# Reading a nanobody's interface with an endonuclease domain

The surface this nanobody covers combines strands with a neighbouring helical face, where aromatic and small side chains lie among charged ones. It belongs to an endonuclease domain-containing protein from Bacillota.

Target sequence: MDRIHNKENVHLAKELRKNMTKEEKHLWYDYLKPYRQSFGVAFTRQKVLDRYIVDFYCPRAKLVIELDGSQHYTESAEKYDADRTIFLNSLGIEVLRYSNRDIQTRFQDVCNDIHFHVSARIKAL

Starting nanobody: QWQLVESGGGLVQAGGSLRLSCTASGFTVSTAHTGWYRQTAGNEREWVAFIHADGITVYADSVEGRFTISRDNAKNTVYLQMNSLKPEDTAVYYCAAKKAGGGTRGAFRYWGQGTPVTVSS

Co-folded model of the target and the binder:
């Protein structure tokens, strides 16, 4: 019907890549972008998966990584995250979520956890 | 509440072996991701080996081929069999766990108090 909606989705994804949070920039530039060089497996940022734009996606592991900005774990936020996770899981995609505090204060633990999950997923697939 | 208790650490000669145990309470190890980290003084914790809830194992390059992680669900215990030990394996070893299933949140949150391992040359 109207190609304006497709252009808006593509444009929105490009704007999200330009306007990454400090924590998203930290994870992307300091770990996920170089991950291909270190381990031969690539991530994409701000990936469109059906009706969702996810923060980071690894196609080979079918793994989504999401950073929760200043979001608190309220019932409404938890329900929305649960519905999103159920949908992604129905596509065979595993979802990992980390808080901005985890990125700020436990960055190496987050990196190690991501590598664990990528490695386990690749062995399982 | 989730608790992890490590045991089996000690002093061993280079080339020797040790088996570390991590007994869990408050949860069933088969429903969790579990694993081992180690830490030397003044350094960040280094991951060693993990076992996924589904049983898939992952090892750091520095220990692959020498260490084996396993679990015994009847004893609710995770093991780290450490063979061909080197002085550089000297560290405090920590067992860690996180919930499995659904959307996974955060890195490993539950930790034991650690068991020291010293490998003498």
């Amino acid at each position: 019907m109207d190609r304006i909606h497709n252009k808006e989705n593509v444009h929105l994804a490009k704007e999200l890549r330009k306007n990454m949070t400090k924590e998203e920039k930290h994870l992307w530039y300091d770990y996920l972008k170089p991950y291909r060089q270190s381990f031969g497996v690539a991530f994409t940022r701000q990936k469109v998966l059906d009706r969702y734009i996810v923060d980071f996606y690894c196609p080979r592991a079918k793994l989504v990584i999401e950073l929760d900005g200043s979001q608190h774990y309220t019932e409404s936020a938890e329900k929305y995250d649960a519905d999103r996770t159920i949908f992604l899981n129905s596509l065979g995609i595993e979802v990992l979520r980390y808080s901005n505090r985890d990125i700020q204060t436990r960055f190496q633990d987050v990196c190690n956890d991501i590598h664990f999950h990528v490695s386990a997923r690749i062995k399982a697939l | 509440q989730w608790q992890l208790v490590e045991s089996g650490g000690g002093l061993v000669q280079a080339g020797g072996s040790l088996r570390l145990s991590c007994t869990a309470s408050g949860f069933t190890v088969s429903t969790a991701h579990t694993g081992w980290y180690r830490q030397t003084a003044g350094n960040e914790r280094e991951w060693v080996a993990f076992i996924h809830a589904d049983g898939i194992t992952v090892y750091a390059d520095s220990v692959e081929g020498r260490f084996t992680i396993s679990r015994d669900n009847a004893k609710n215990t995770v093991y780290l069999q450490m063979n061909s030990l080197k002085p550089e394996d000297t560290a405090v070893y920590y067992c860690a766990a996180k919930k499995a299933g659904g959307g996974t949140r955060g890195a490993f949150r539950y930790w034991g108090q650690g068991t020291p391992v010293t490998v003498s040359s």

Every structure here, and every verdict on whether binding rises, falls or holds, is computed rather than measured. Numbering runs sequentially along each chain, without an antibody scheme. Each step modifies the current lead, the best design up to that point, and is compared with it.

## The binding loops against the helical face

Do H33Y in CDR1 and H52L in CDR2 together cost any predicted binding? Both histidines rest on target F116, with binder H33 also touching target H117 and binder H52 touching target A120.

Yes, predicted binding falls sharply. The variant cannot be placed reliably on the target, so contacts offer no explanation, and neither substitution can be blamed alone.

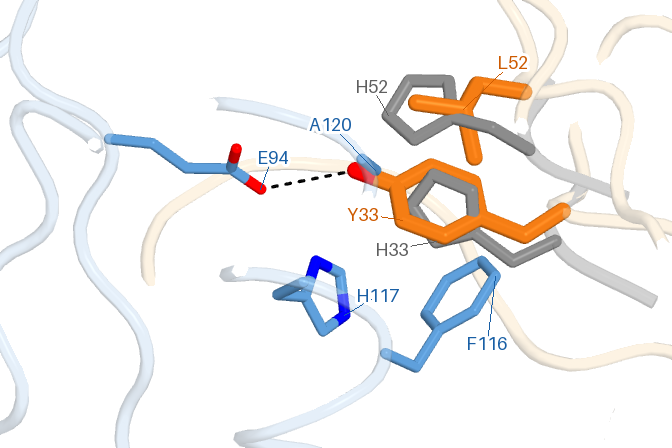
H33Y and H52L near target E94, F116, H117 and A120, with old side chains in gray, new ones in orange and target residues in blue. Each close-up shows one of several predicted models, with close polar atoms joined by dashes; only those that persist from model to model count as bonds in the text.

What is the impact of H33N combined with K98Q in CDR3? Binder H33 lies against target F116 and H117, while binder K98 makes a salt bridge to target D113 and a hydrogen bond to H117.

Computed binding strength drops steeply, and no dependable pose emerges. Disturbing two neighbours of target H117 at once may be too much.

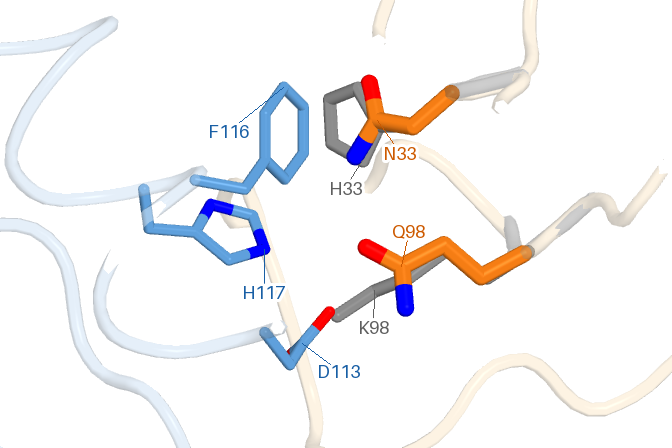
H33N and K98Q, laid onto the earlier pose, beside target D113, F116 and H117.

Which is predicted to bind more strongly, the CDR3 variant A107N or the current lead? The alanine sits against target D109 and D113.

The lead is predicted to be far stronger. The variant's placement is uncertain, but a larger, polar amide may be hard to bury here without well-aligned hydrogen-bond partners.

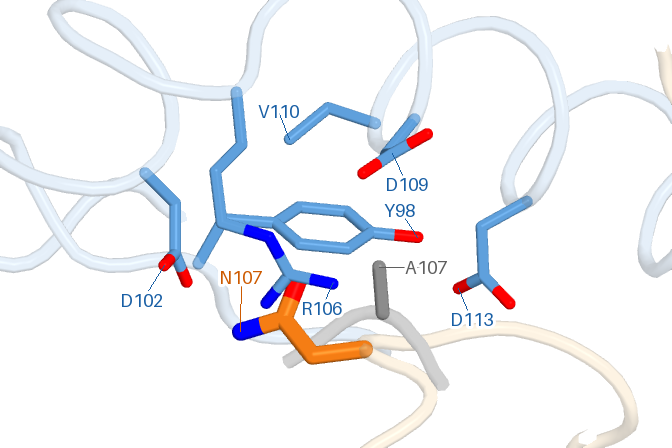
A107N, laid onto the earlier pose, among target Y98, D102, R106, D109, V110 and D113.

Would H52A help or hurt the interaction? This CDR2 histidine contacts target F116 and A120.

It helps in the model, and H52A is carried forward. The alanine has no consistent target contact at this stage, while binder W47 loses target N112 and binder V58 loses target F116. These contacts do not explain the gain, though the histidine may have crowded the site.

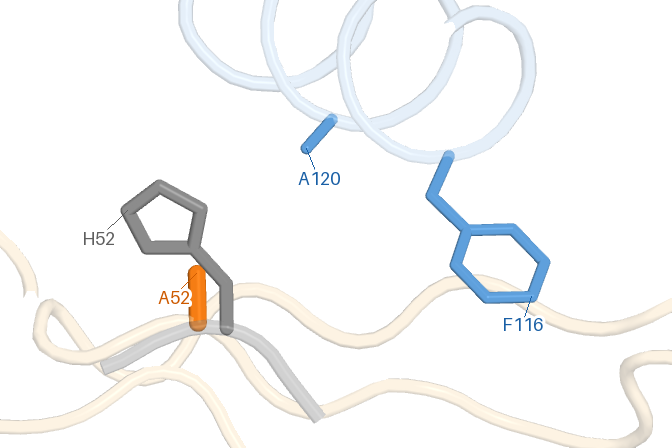
H52A beside target F116 and A120.

## CDR3 along the strand and beyond

Does G103V in CDR3 cost anything in computed binding? The glycine only grazes target T85, V95 and R97.

No, it brings a large predicted gain and joins the lead. Valine settles against all three residues, and neighbouring binder G102 gains backbone hydrogen bonds to target N89 and the main chain of V95. Valine favors an extended backbone, so it probably both fills a gap and helps the loop pair with the target strand.

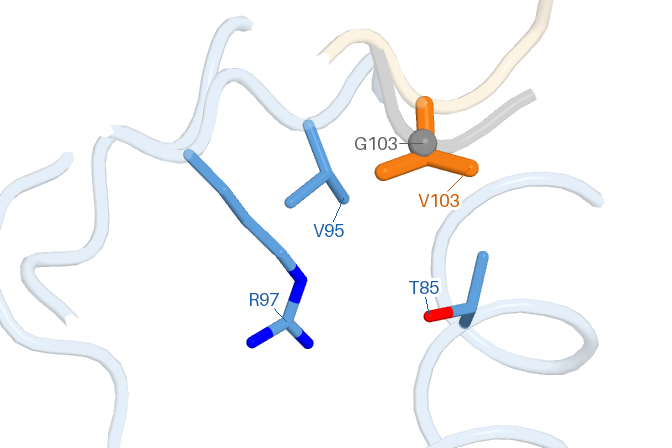
G103V with target T85, V95 and R97.

How do G102R and A107P, both in CDR3, affect predicted binding strength? The glycine's backbone bonds to target N89 and V95, and the alanine touches target D109 and D113.

Modelled binding increases, and both substitutions are kept. Arginine leans on target N89 and retains the backbone bond to V95. Proline nestles among target Y98, D102, R106, D109 and V110. Its ring may fill that hollow and stiffen the loop, but the credit belongs to the pair.

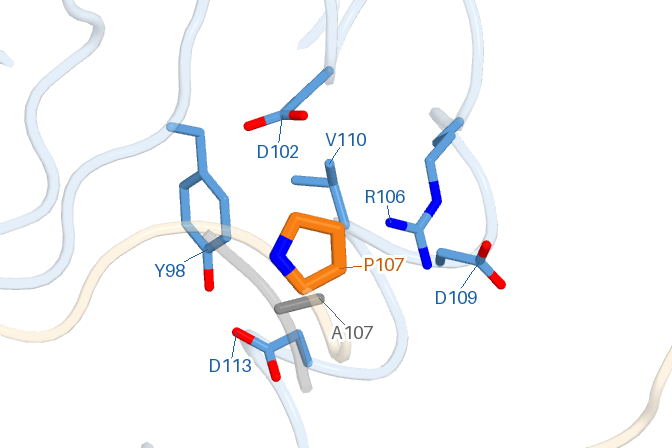
A107P among target Y98, D102, R106, D109, V110 and D113.

## CDR2 over the helix

How does V58F rank against the current lead? This CDR2 valine lies on target F116, S119 and A120.

The lead is expected to bind more strongly. Phenylalanine keeps those partners and reaches target K123, but binder I56 loses target A120, and binder H33 and K98 no longer press against target H117. The bulky ring seems to unsettle its neighbours.

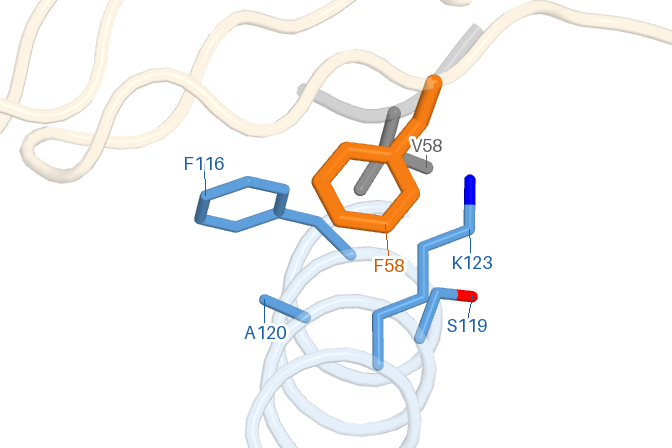
V58F with target F116, S119, A120 and K123.

Would V58N together with R102N in CDR3 help or hurt? The valine covers target F116, S119 and A120, while the arginine touches target N89 and pairs with the backbone of V95.

They hurt predicted binding badly. Binder N58 hydrogen-bonds to target S119 but leaves F116 and A120, and binder N102 keeps target N89 but loses the backbone pairing. A new polar bond probably cannot repay those combined losses.

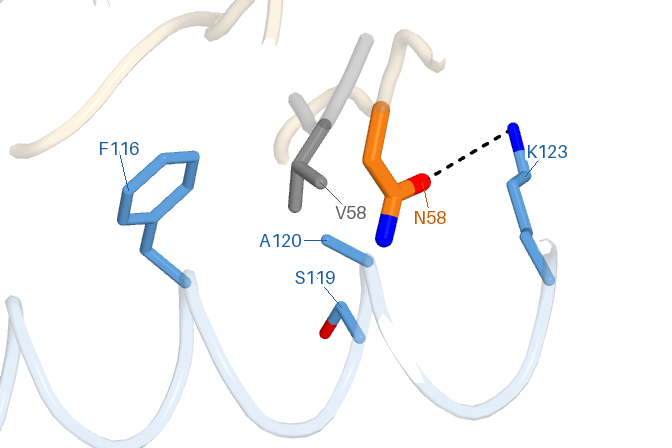
V58N beside target F116, S119, A120 and K123.

## The strand pairing and the interface rim

Is there a predicted binding cost to T104S with G106Y? In CDR3, the threonine pairs with the backbone of target V95 and R97 and touches L96 and H117. The glycine also bonds to the backbone of target R97.

Yes, the computed loss is large. Serine keeps its backbone bonds and hydrogen-bonds to target H117, but gives up L96. Tyrosine reaches target Y98, D102, R106 and D109, but lacks the bond to R97. Binder V103 also loses target V95, suggesting a poorer fit along the strand.

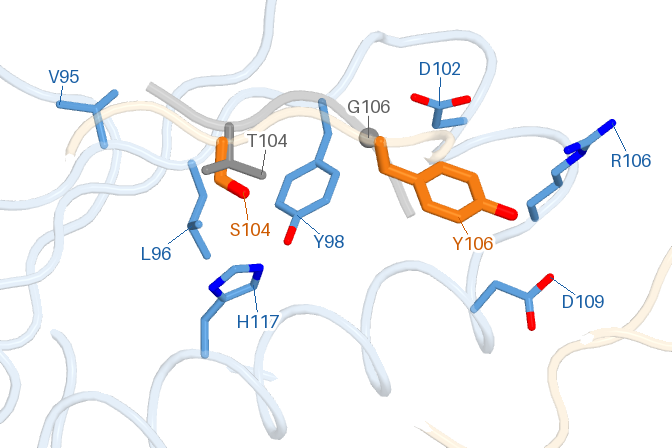
T104S and G106Y with target V95, L96, Y98, D102, R106, D109 and H117.

What does D54G do to modelled binding strength? This CDR2 aspartate just brushes target A124.

Predicted binding is about the same, and the lead stays as it is. Glycine makes no lasting contact, and packing around target F116 and H117 reshuffles with both gains and losses. The aspartate appears to contribute little.

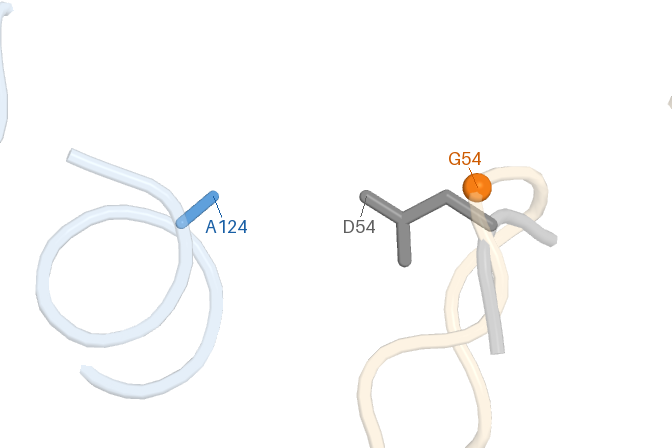
D54G near target A124.

Which is expected to bind more strongly, T104K or the current lead? The CDR3 threonine rests on target L96 and H117 while its backbone pairs with V95 and R97.

The lead comes out stronger in the prediction. Lysine retains those contacts and adds a salt bridge to target E94, yet binder K98 loses its packing against target H117, and binder V103 loses target V95. Threonine's compact, branched shape may support the strand better than a flexible lysine.

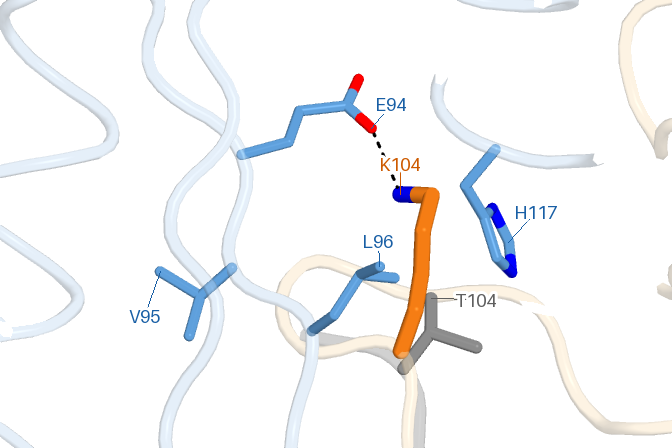
T104K with target E94, V95, L96 and H117.

Would K98V help or hurt? This CDR3 lysine forms a salt bridge with target D113 and both touches and hydrogen-bonds to H117.

Neither, really: modelled binding is similar, and the lead keeps its lysine. Valine has no stable target contact, and target F116 trades binder H33, A52 and V58 for framework residues Y37 and W47. The salt bridge seems dispensable, though this repacking may compensate for it.

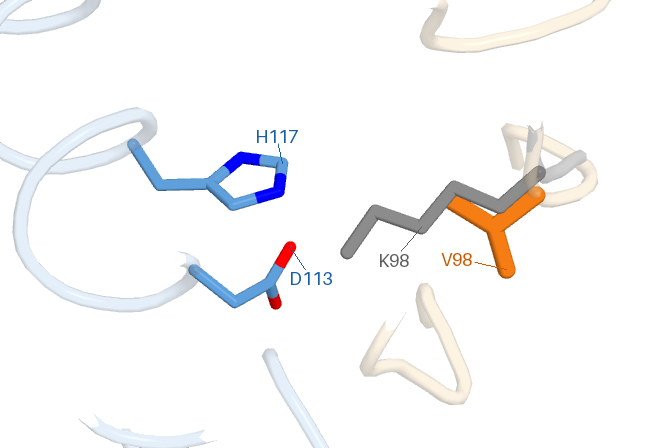
K98V near target D113 and H117.

Does V103F sacrifice any computed binding? The CDR3 valine fits against target T85, V95 and R97.

No, predicted binding holds, though the variant does not displace the lead. Phenylalanine meets the same residues. Binder R102 gains contacts with target N89 and E94, while some packing on target F116 and H117 is lost. The site apparently accepts either hydrophobic side chain without rewarding extra size.

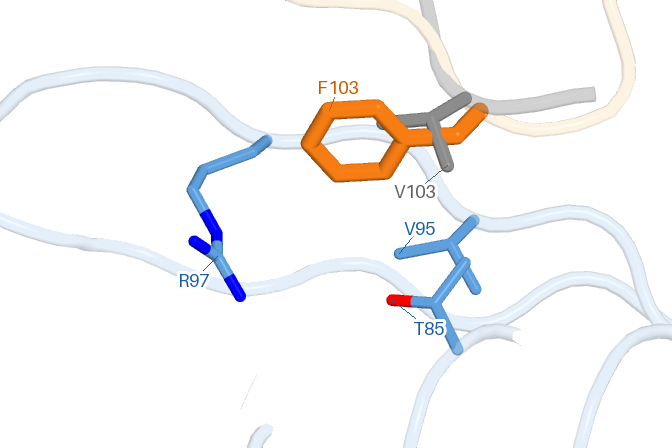
V103F with target T85, V95 and R97.

## The helical face under CDR2 and CDR3

What is the effect of pairing V58A with G106Y? The CDR2 valine contacts target F116, S119 and A120, and the CDR3 glycine bonds to the backbone of target R97.

Computed binding decreases greatly, with no trustworthy pose to inspect. Both variants containing G106Y fare badly, which casts suspicion on the tyrosine, but neither tests it alone.

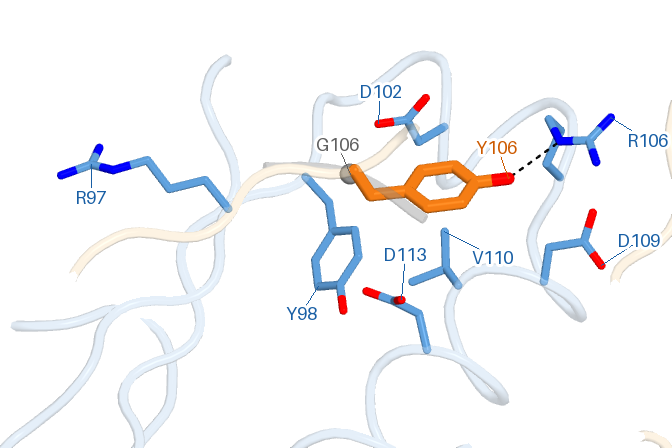
G106Y among target R97, Y98, D102, R106, D109, V110 and D113.

How does the CDR2 pair A52F and I56E rank against the current lead? In the lead, the alanine now touches target F116, and the isoleucine spans target A120, K123 and A124.

The lead is predicted to bind far more strongly. Phenylalanine only skims target A120, and the new glutamate finds no steady partner. Binder T57 loses its backbone bond to target K123, which forms a salt bridge with binder E64, and binder H33 leaves target F116 and H117. Added bulk and charge together probably shift the loops on the helix.

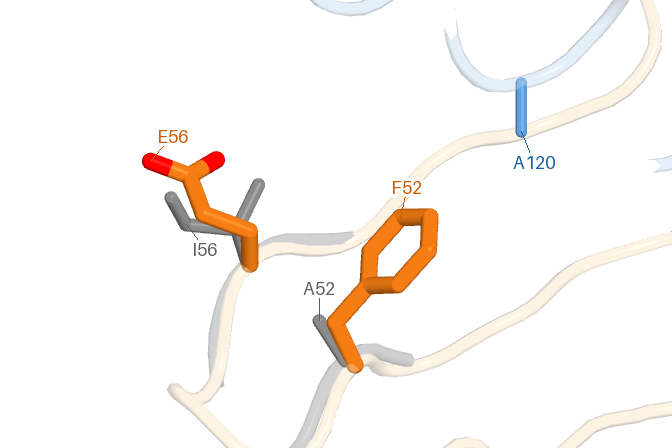
A52F and I56E near target A120, with the old binder laid onto the new pose.

Would V58Q with R109K help or hurt? The valine sits on target F116, S119 and A120, whereas the CDR3 arginine has no regular contact with the target.

The pair is predicted to hurt severely, and its pose is unresolved. A polar side chain at binder position 58 is a plausible cause, although the arginine could matter indirectly through loop shape.

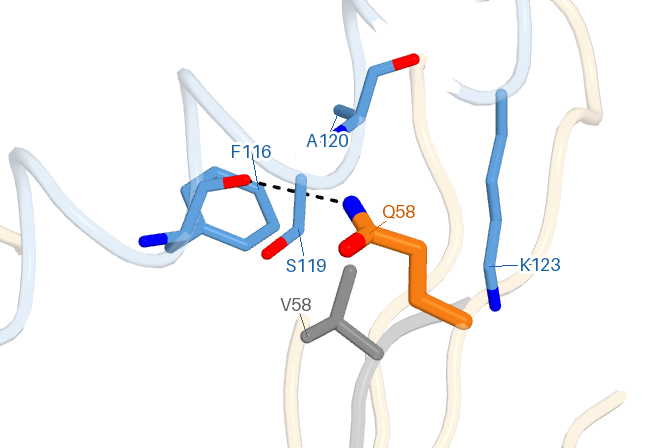
V58Q beside target F116, S119, A120 and K123.

Do K98Y and T104W in CDR3 cost any modelled binding? The lysine engages target D113 and H117. The threonine touches target L96 and H117 and pairs with the backbone of V95 and R97.

Yes, expected binding is much weaker. No reliable pose shows why, but two large aromatic side chains near target H117 may simply lack room.

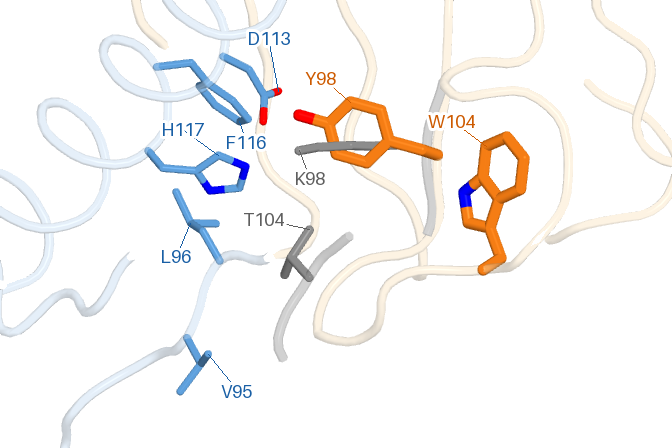
K98Y and T104W, laid onto the earlier pose, with target V95, L96, D113, F116 and H117.

What impact does I56L have on computed binding strength? This CDR2 isoleucine lies across target A120, K123 and A124.

Predicted binding decreases. Leucine keeps only target A124. The two side chains are equal in size and similarly hydrophobic, so the position of the branch likely determines the fit.

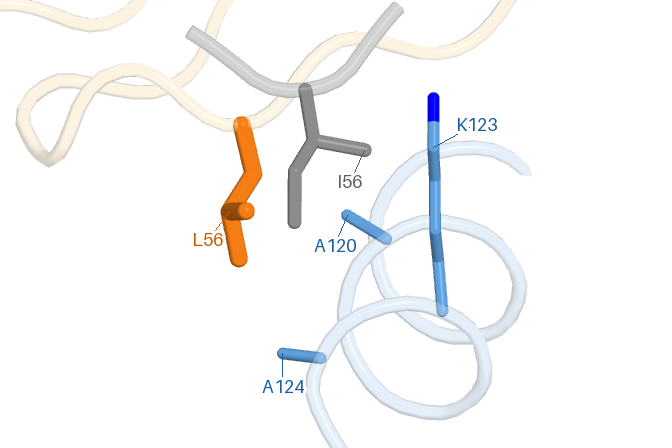
I56L with target A120, K123 and A124.

## The interface as a whole

The best design overall carries H52A, G102R, G103V and A107P. It is predicted to bind far better than the starting nanobody, and its interface is modelled with confidence.

Its sequence: QWQLVESGGGLVQAGGSLRLSCTASGFTVSTAHTGWYRQTAGNEREWVAFIAADGITVYADSVEGRFTISRDNAKNTVYLQMNSLKPEDTAVYYCAAKKAGRVTRGPFRYWGQGTPVTVSS

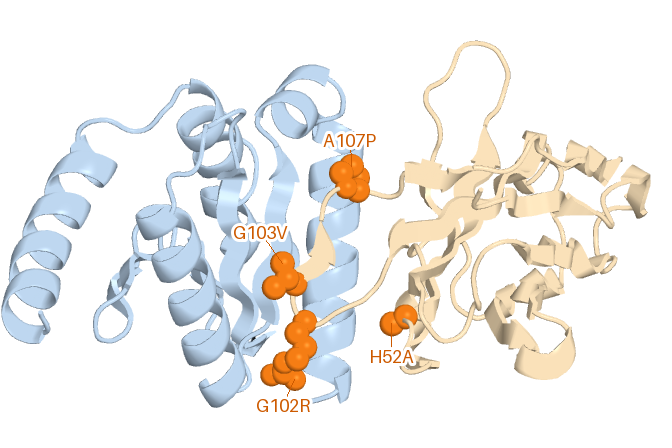
The whole final complex, with the target in pale blue, the binder in pale orange and side chains that differ from the start as orange spheres.

What does this target want from a binder?

Along the strand, the predictions favor a CDR3 whose backbone pairs with target V95 and R97 through binder positions 102, 104 and 106. A hydrophobic side chain at binder 103 brings the clearest gain, with valine and phenylalanine about equal. Threonine is the preferred residue tried at 104, and glycine is the safer choice at 106. Binder R102 and P107 are favored as a pair.

On the helix, they favor closely fitted nonpolar side chains over target F116 through A124: alanine at binder 52, isoleucine at 56 and valine at 58, with binder H33, F50 and F108 also surrounding target F116. Binder positions 54 and 98 look more forgiving, accepting glycine and valine respectively.

The predictions argue against binder A107N, V58F, T104K and I56L individually. From paired substitutions only, they also caution against polar residues at binder 56 or 58 and bulky ones at 52, 104 or 106. An added salt bridge or a wider contact is not expected to pay when it loosens the surrounding fit.